# A nanobody against a helical face of phosphomannomutase

A phenylalanine projected from a helix of the target, a phosphomannomutase from Acetobacteraceae, and lay among the aromatic side chains of the starting nanobody's framework. The same helix carried aliphatic and charged residues, with loops and short strands alongside it.

Target sequence: MVEMKDVLRSQKKKEILLIGFDGLDEVGKRLAAAFEGKKQEPRHTFITLDLMWRTLTPRRQELLQVMSGRKPMSIRGLSKLIGRDVKATHGDVQVLLAAGLLEKIGDKVVFPYDGFHVDYELKAVA

Starting nanobody: EVQVVESGGGLVQPGGSLRLSCAASGFSDTFRLAFFGWYRQAPGNQHERVAIIGGDGETEYPDSVKGRFTISRDNAKNTGYLQMNSLKSEDTAVYYCATDILTSRGIFGPYWGQGTQVTVSS

Predicted starting complex, target first:
């Protein structure tokens, strides 16, 4: 007999968050497509490359990687898991929460994806 | 739950002005990160983007309204605006505000309201 929790887990689609930056024109096209009922994949778009780099430091990317696929955890638990100072971990968590990359659930935080894919294109300046 | 309510539409003569508002609710402290777009639809046509503004205040407009329409936001009031000047009969449409689709944590689809009618009578 398959337990109900195993059935529900097997029904959940695992997702990779797409992270990048796009200009306002590309964002506008995505809004229009969604308004027309077209399916949208989970995506986090920064308005500029500078904002993306300031938010997604190597250290914060490692934090997201460690949190990927895990249940919500406390900041103190996360600090122990990654072996980093609690105050520094708290600071990184606050930046990621403010950016909308982490979700708060009660006293805990979660990255509700199985990983992330960072992709962007730099085109020649006119 | 995020909701938006458009207001400020009405009947106006060609050359006149209107200011549309997009009041957003259901955001916590992430409103300043939201993208706002104004779209319009005349009967029989597809939606047309007429303005978009990012969290940093950067804006873009299509050539059809550039110089006549100005989008803005007041993050303290969770409200976006569209100032429409030098209105033409071609601007007659239902105007919709759309927001926050790109920062949602897996939320599918835009948040938008019922629209507000703008009629420019010649």
């Amino acid at each position: 007999m398959v337990e109900m929790k195993d059935v529900l887990r097997s029904q959940k689609k695992k997702e990779i968050l797409l992270i990048g930056f796009d200009g306002l024109d590309e964002v506008g096209k995505r809004l229009a497509a969604a308004f027309e009922g077209k399916k949208q994949e989970p995506r986090h778009t920064f308005i500029t490359l500078d904002l993306m780099w300031r938010t997604l430091t190597p250290r914060r990317q490692e934090l997201l990687q460690v949190m990927s696929g895990r249940k919500p955890m406390s900041i103190r638990g996360l600090s122990k898991l990654i072996g980093r100072d609690v105050k520094a971990t708290h600071g990184d968590v606050q930046v990621l929460l403010a950016a909308g990359l982490l979700e708060k659930i009660g006293d805990k935080v979660v990255f509700p994806y199985d990983g992330f894919h960072v992709d962007y294109e730099l085109k020649a300046v006119a | 739950e995020v909701q938006v309510v458009e207001s400020g539409g009405g009947l106006v003569q060609p050359g006149g002005s209107l200011r549309l508002s997009c009041a957003a609710s259901g955001f916590s402290d992430t409103f300043r990160l939201a993208f706002f777009g104004w779209y319009r639809q005349a009967p029989g046509n597809q939606h047309e983007r007429v303005a978009i503004i990012g969290g940093d205040g950067e804006t873009e407009y299509p050539d059809s309204v550039k110089g006549r329409f100005t989008i803005s936001r007041d993050n303290a009031k969770n409200t976006g605006y569209l100032q429409m000047n030098s209105l033409k009969s071609e601007d007659t449409a239902v105007y919709y505000c759309a927001t926050d689709i790109l920062t949602s944590r897996g939320i599918f689809g835009p948040y938008w309201g019922q629209g507000t009618q703008v009629t420019v009578s010649s």

The structures and outcomes described here were all computed, with each effect on binding judged from a predicted interface and none measured. Numbering is sequential along each chain and follows no antibody scheme. Each candidate was made from the baseline, the best design up to that point, and all mutations were in the binder.

## CDR2 and the target helix

The first candidate, Ile52Tyr, replaced a CDR2 isoleucine that rested against target Leu24 and Val27. Due to this mutation, the predicted interaction was severely undermined. The binder could no longer be placed with confidence, so there were no new contacts to read. A long phenolic side chain presumably fitted poorly where a compact aliphatic one had met the helix.

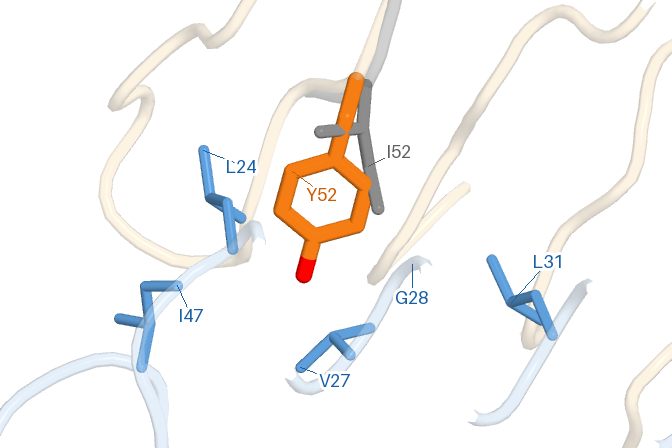
Ile52Tyr laid onto the earlier pose, with the old side chain in gray, the new one in orange, and target Leu24, Val27, Gly28, Leu31 and Ile47 in blue. Here and below, any dashes link polar atoms that lie close in one sampled model; the description keeps to bonds found in a majority of the models.

## CDR3 and the surface beside the helix

Gly109Leu added a side chain at a CDR3 position that had no persistent contact with the target. Judged against the baseline, it conferred greatly improved predicted binding, and it was carried forward. Leu109 made no lasting contact in this model either, but the pose shifted. Binder Arg105 gained a salt bridge to target Glu15 and lay against target Pro112, hydrogen bonding to its backbone. The benefit was probably indirect, with the loss of a flexible glycine favoring a loop shape that brought Arg105 to its partners.

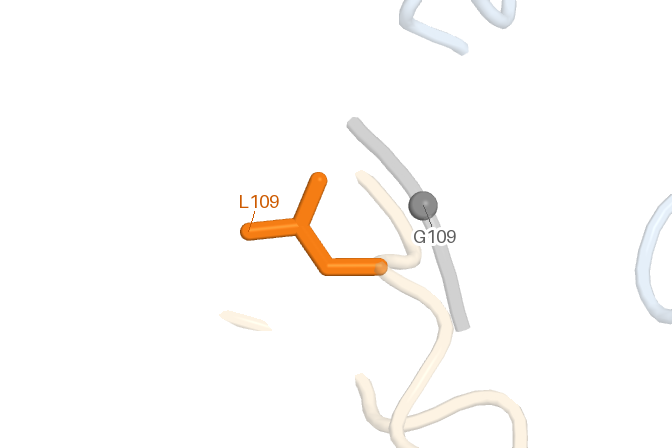
Gly109Leu, with the old binder laid onto the new pose and no target residue near enough to be drawn.

Ile107Trp enlarged a residue that lay against target Pro42 and Arg43. After this mutation, the modelled affinity was much lower. Tryptophan reached the same residues, but binder Arg105 lost its hold on target Pro112, and binder Trp112 lost a hydrogen bond to the backbone of target Leu31. Making room for the indole seems to have disturbed other parts of the loop.

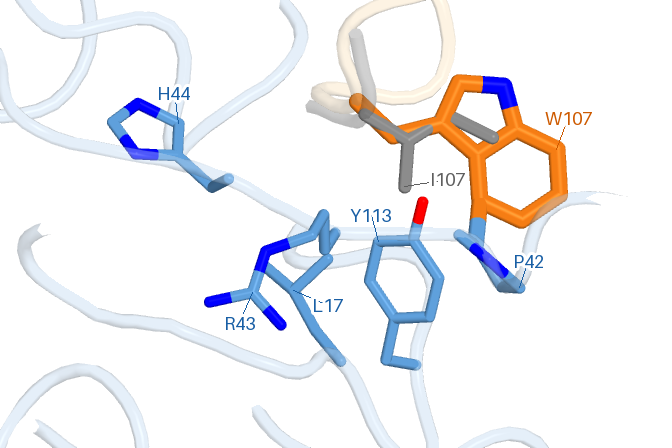
Ile107Trp beside target Leu17, Pro42, Arg43, His44 and Tyr113.

Asp100Thr/Gly106Ala altered two CDR3 positions. Asp100 had formed a salt bridge with target Arg30 and touched target Leu31, while Gly106 only grazed target Leu17, Arg43, His44 and Gly100. For this variant, binding was predicted to deteriorate sharply, and no reliable pose emerged. Either the lost charge or crowding by the added methyl at 106 could have been responsible.

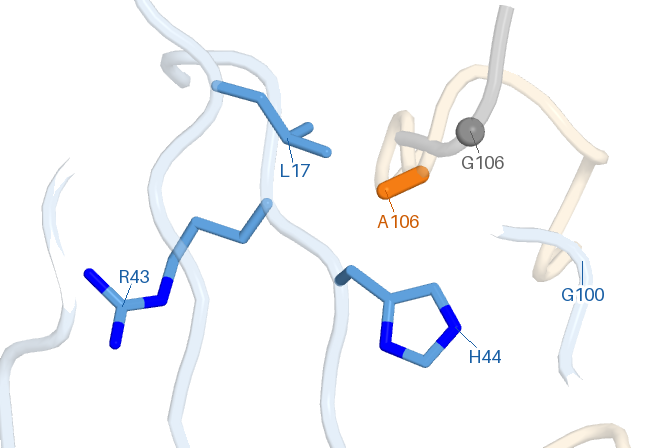
Gly106Ala among target Leu17, Arg43, His44 and Gly100.

Ile107Leu put an isomer in place of the isoleucine that met target Pro42 and Arg43. Within the binder, this change decreased the computed affinity. Leucine kept the proline contact but lost the arginine. Since the two side chains are the same size, shape probably mattered, with branching at the beta carbon better suited to this surface.

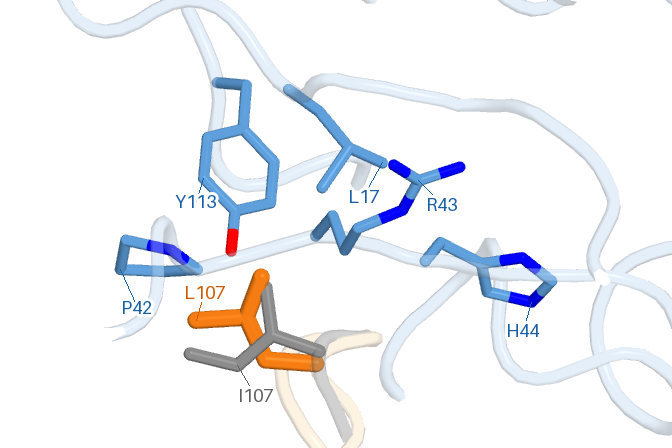
Ile107Leu with target Pro42 and Arg43 and their neighbors Leu17, His44 and Tyr113.

## CDR2 and CDR3 around target Leu24, Arg30 and Arg43

Gly54Ile/Asp100Trp replaced a CDR2 glycine that brushed target Leu24, along with the aspartate that paired with target Arg30 and lay on Leu31. Due to these mutations, the modelled interaction was badly weakened, and the complex had no dependable arrangement. Both added bulk and one removed a salt bridge, so the loss could not be assigned to either alone.

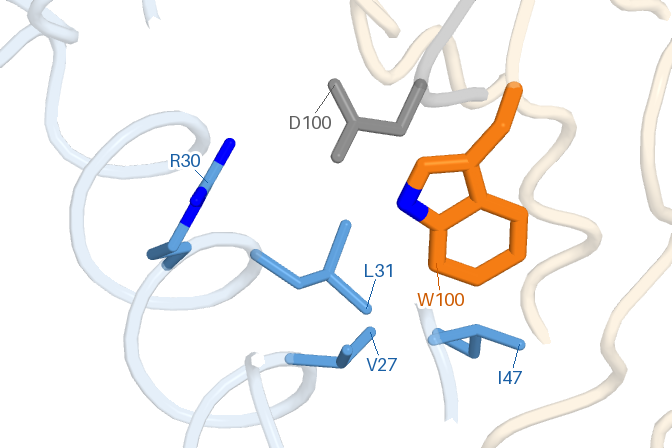
Asp100Trp near target Val27, Arg30, Leu31 and Ile47.

Gly54Lys changed only the glycine at the edge of target Leu24. Compared with the baseline, it conferred diminished predicted binding. The lysine did settle against Leu24, so the contacts did not explain the result. The CDR2 turn may prefer the backbone freedom of glycine.

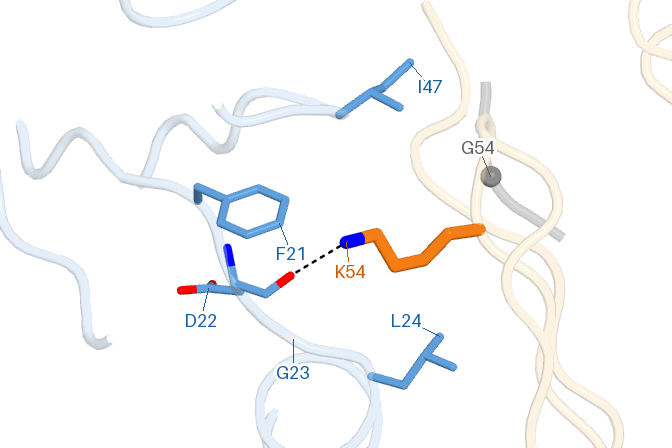
Gly54Lys beside target Phe21, Asp22, Gly23, Leu24 and Ile47.

Glu58Ser/Ile107Val shortened a glutamate lying on target Leu24 and the isoleucine against target Pro42 and Arg43. After these mutations, the expected affinity was higher, and the candidate became the baseline. Ser58 only skimmed target Leu24 and Ile47, while Val107 kept the isoleucine's partners. Elsewhere, binder Arg32 gained a hydrogen bond to the backbone of target Ala98, the backbone of binder Phe108 gained one to target Arg30, and binder Pro110 met target Gln40.

Valine preserved beta branching with less bulk, which may have let CDR3 settle, and serine removed a negative charge from beside a hydrophobic residue. Neither mutation was tried alone, so the credit belonged to the pair.

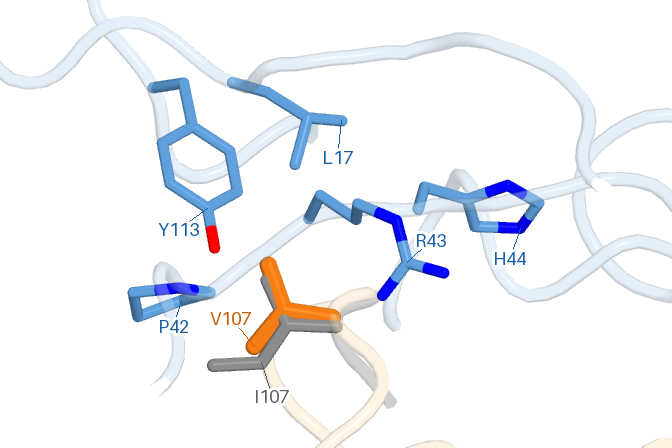
Ile107Val with target Leu17, Pro42, Arg43, His44 and Tyr113.

Next came Asp100Ala/Leu102Val. In this baseline, Asp100 formed salt bridges with target Arg30 and Arg43 and touched Leu31, while binder Leu102 made only glancing contact with target His44, Ala99 and Gly100. For this variant, computed binding deteriorated greatly. Ala100 kept only the Leu31 contact, Val102 met target Thr45, and the pose shifted. Binder Phe108 moved onto target Val27 and Arg30, but CDR1 residues Arg32, Leu33 and Phe35 lost contacts with target Ala98, Ala99 and Thr45, respectively. The missing salt bridges were a plausible cause, although Val102 may have contributed.

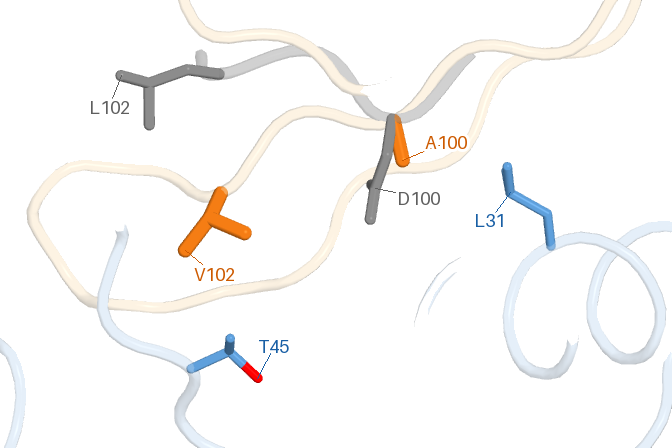
Asp100Ala/Leu102Val near target Leu31 and Thr45, with the old binder laid onto the new pose.

Asp100Val changed just the aspartate that engaged target Arg30, Arg43 and Leu31. This single change steeply decreased the binder's predicted affinity and left no trustworthy pose. Valine is close to aspartate in size but cannot pair with arginine. Together with the threonine, tryptophan and alanine variants, this suggested that the carboxylate anchored CDR3.

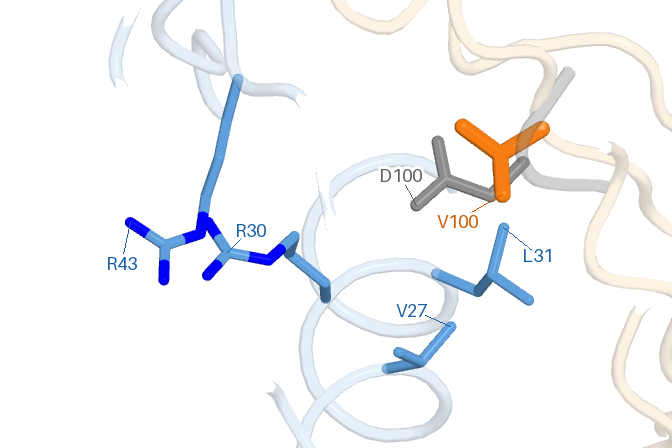
Asp100Val among target Val27, Arg30, Leu31 and Arg43.

## The hydrophobic patch and the CDR3 tip

Phe35Val trimmed a CDR1 ring that spanned target Leu24, Val27, Thr45 and Ile47. The predicted interaction was essentially undisturbed by the mutation, and the baseline kept its phenylalanine. Val35 touched only target Val27, a residue that also gained a contact with binder Asp100 and lost one with binder Ile52. The ring's wider reach apparently added little, a reminder that a well-connected residue need not be an essential one.

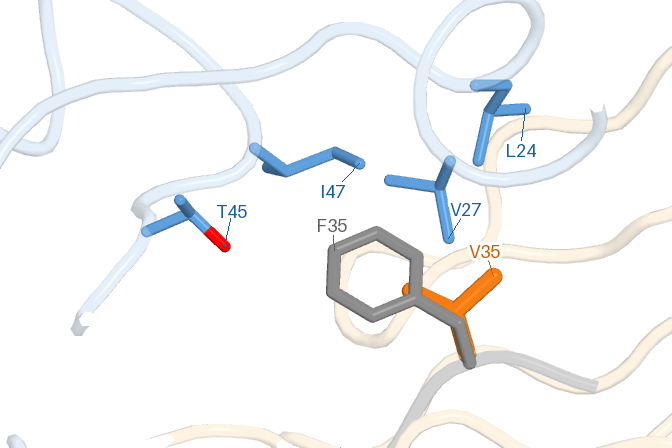
Phe35Val facing target Leu24, Val27, Thr45 and Ile47.

Arg105Tyr/Phe108Thr replaced the arginine that engaged target Glu15, Pro112 and Tyr113, and a phenylalanine that covered target His44 and Thr45 while its backbone bonded to target Arg30 and Arg43. Judged against the baseline, the pair conferred much poorer modelled binding. Only main-chain hydrogen bonds survived at these positions, from Tyr105 to target Tyr113 and from Thr108 to target Arg43. Binder Leu33, Phe35 and Asp56 also parted from target Ala99, Thr45 and Ile47, respectively. The lost ion pair, the lost ring packing or both could account for the decline.

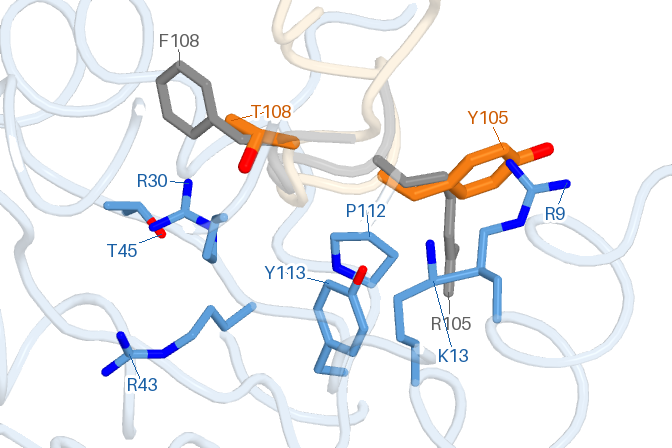
Arg105Tyr/Phe108Thr with target residues including Arg30, Arg43, Thr45, Pro112 and Tyr113.

Gly54Tyr placed a ring where glycine had lightly touched target Leu24. After this mutation, the computed affinity was far lower, and the binder's position became uncertain. As with lysine and the isoleucine-containing pair, the likely reading was that this turn accommodated larger residues poorly.

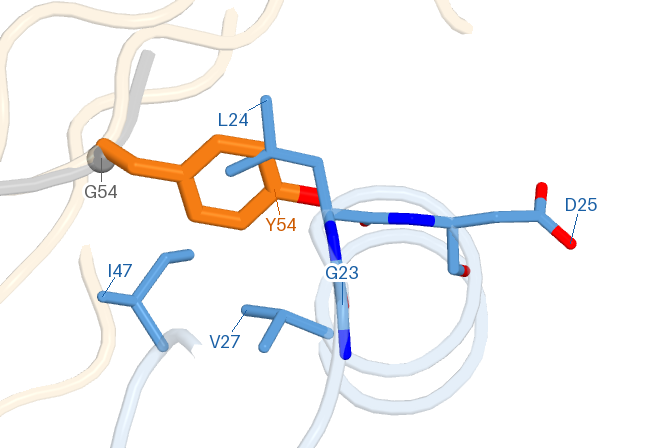
Gly54Tyr laid onto the earlier pose, beside target Gly23, Leu24, Asp25, Val27 and Ile47.

Phe36Ile changed a CDR1 residue with no consistent target contact. For this variant, binding was predicted to improve, and it became the baseline. Ile36 made no consistent contact either, so the interface offered no direct explanation. A change in the nanobody's own packing may have supported the loops better.

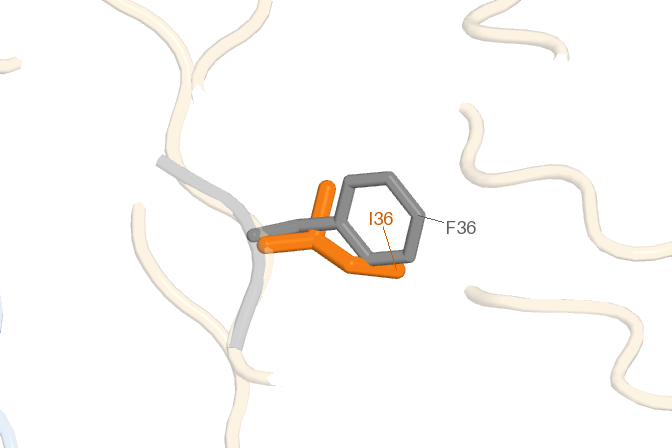
Phe36Ile, with no target residue close enough to be shown.

Ile52Tyr was then tried on this baseline, where the isoleucine still lay against target Leu24 and Val27. Within the binder, the change again greatly decreased the expected affinity. This time there was a pose to inspect: Tyr52 touched target Leu24 and Gly28 and hydrogen bonded to the Gly28 backbone, but no longer reached Val27. Binder Arg49 lost target Gly28, binder Phe35 lost target Thr45, and binder Asp100 lost its salt bridge to target Arg43. The ring appeared to gain its hydrogen bond at the expense of the surrounding fit.

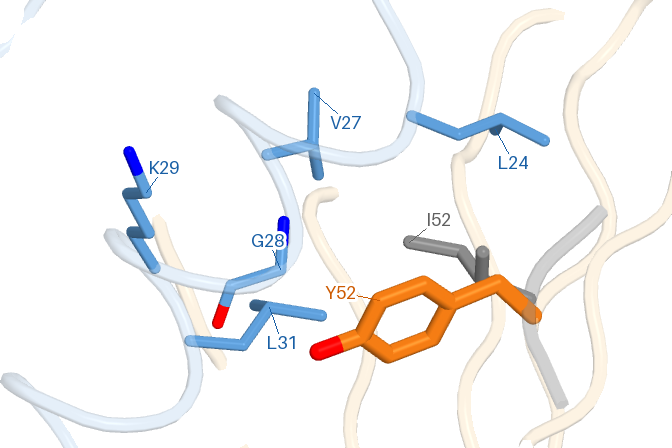
Ile52Tyr against target Leu24, Val27, Gly28, Lys29 and Leu31.

## CDR3 near target Gly100 and Pro42

Gly106Tyr replaced the glycine that skirted target Leu17, His44 and Gly100. Due to this mutation, the computed interaction was strongly undermined. Tyr106 lay against target Gly100, Leu102 and Glu103, with hydrogen bonds to the backbone of target Leu102 and from its own backbone to target His44. The binder's Leu102 also met that histidine. However, binder Asp100 lost its bridge to target Arg43, and binder Arg105 stopped packing against target Pro112. The added contacts probably displaced more valuable ones.

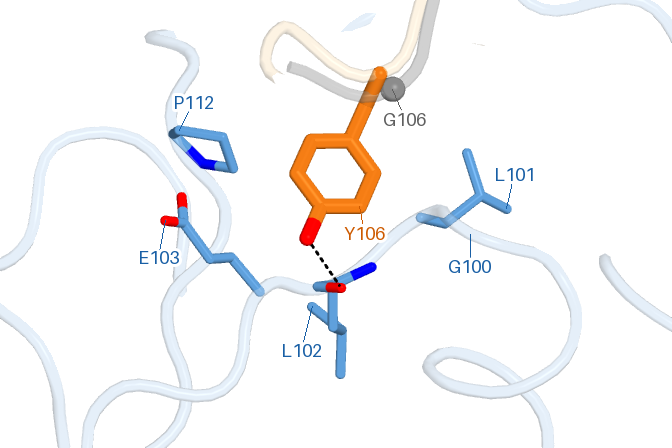
Gly106Tyr beside target Gly100, Leu101, Leu102, Glu103 and Pro112.

Thr99Tyr/Val107Ala enlarged a threonine at the fringe of target Leu31 and shortened the valine on target Pro42 and Arg43. Relative to the baseline, the pair conferred weaker predicted binding. Tyr99 still hardly reached Leu31, Ala107 kept only Pro42, and the salt bridge from binder Asp100 to target Arg43 disappeared. Alanine may have been too short to support that arginine, though an effect of the tyrosine could not be excluded.

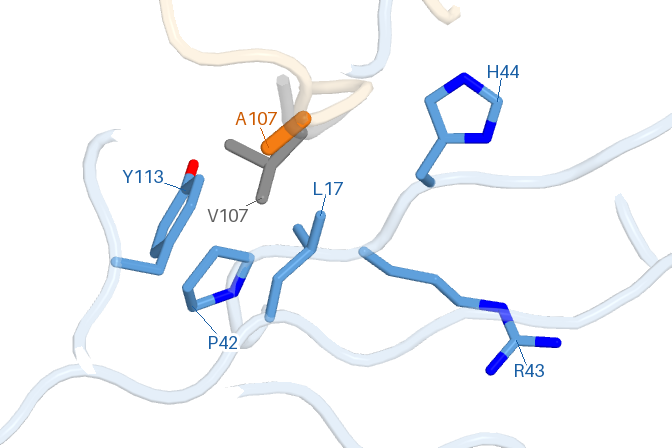
Val107Ala near target Leu17, Pro42, Arg43, His44 and Tyr113.

Leu109Lys replaced a leucine that by now rested on target Pro42. After this mutation, the modelled affinity was lower. Lysine found no stable partner, and binder Asp100 again lost target Arg43. A positive charge was probably a poor substitute for a hydrophobic contact near this arginine-bearing surface.

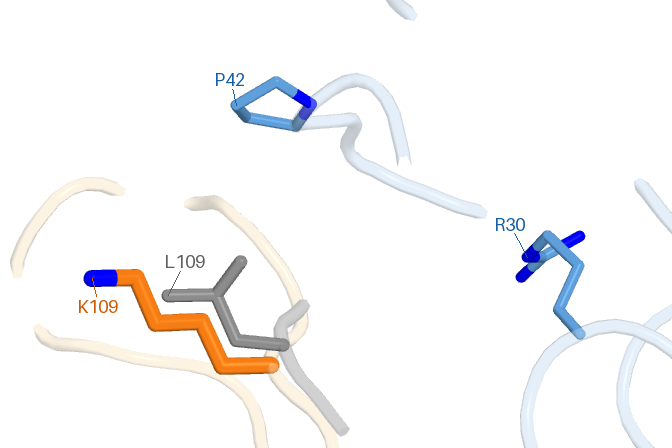
Leu109Lys with target Arg30 and Pro42.

## The whole interface

The best design carried Phe36Ile/Glu58Ser/Ile107Val/Gly109Leu and was predicted to bind far better than the starting nanobody.

Final sequence: EVQVVESGGGLVQPGGSLRLSCAASGFSDTFRLAFIGWYRQAPGNQHERVAIIGGDGSTEYPDSVKGRFTISRDNAKNTGYLQMNSLKSEDTAVYYCATDILTSRGVFLPYWGQGTQVTVSS

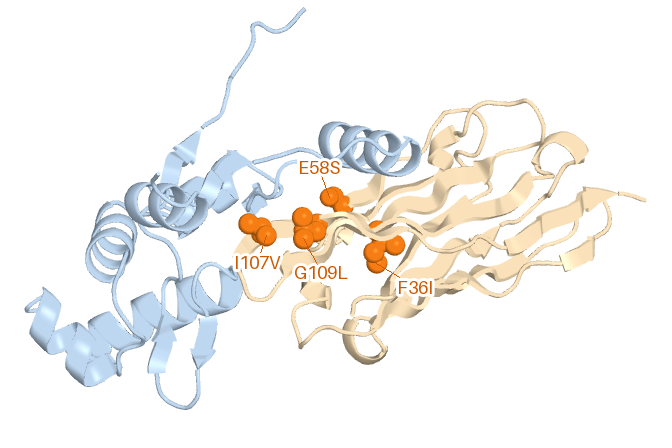
The final complex, with the target in pale blue, the binder in pale orange, and the side chains that differ from the start as orange spheres.

The predictions favored a CDR3 that complemented the target's charges, with Asp100 pairing with target Arg30 and Arg43, and Arg105 reaching target Glu15. Around these they favored a small beta-branched residue at 107, leucine at 109, and Phe108 over target His44 and Thr45, although positions 105 and 108 were only changed together. Against the helix, they preferred compact, aliphatic Ile52 and accepted either phenylalanine or valine at binder position 35. Ile36 appeared to help indirectly, and Ser58 was favored in combination with Val107. The binder's His47, Tyr96 and Trp112 surrounded target Phe35 but were never varied.

The predictions disfavored removing the charge at binder position 100, putting larger residues in place of Gly54 or Gly106, and placing an aromatic ring at 52 or 107 or a lysine at 109. On this surface, they generally favored preserving the fit of the loops and their salt bridges over adding bulk to make more contacts.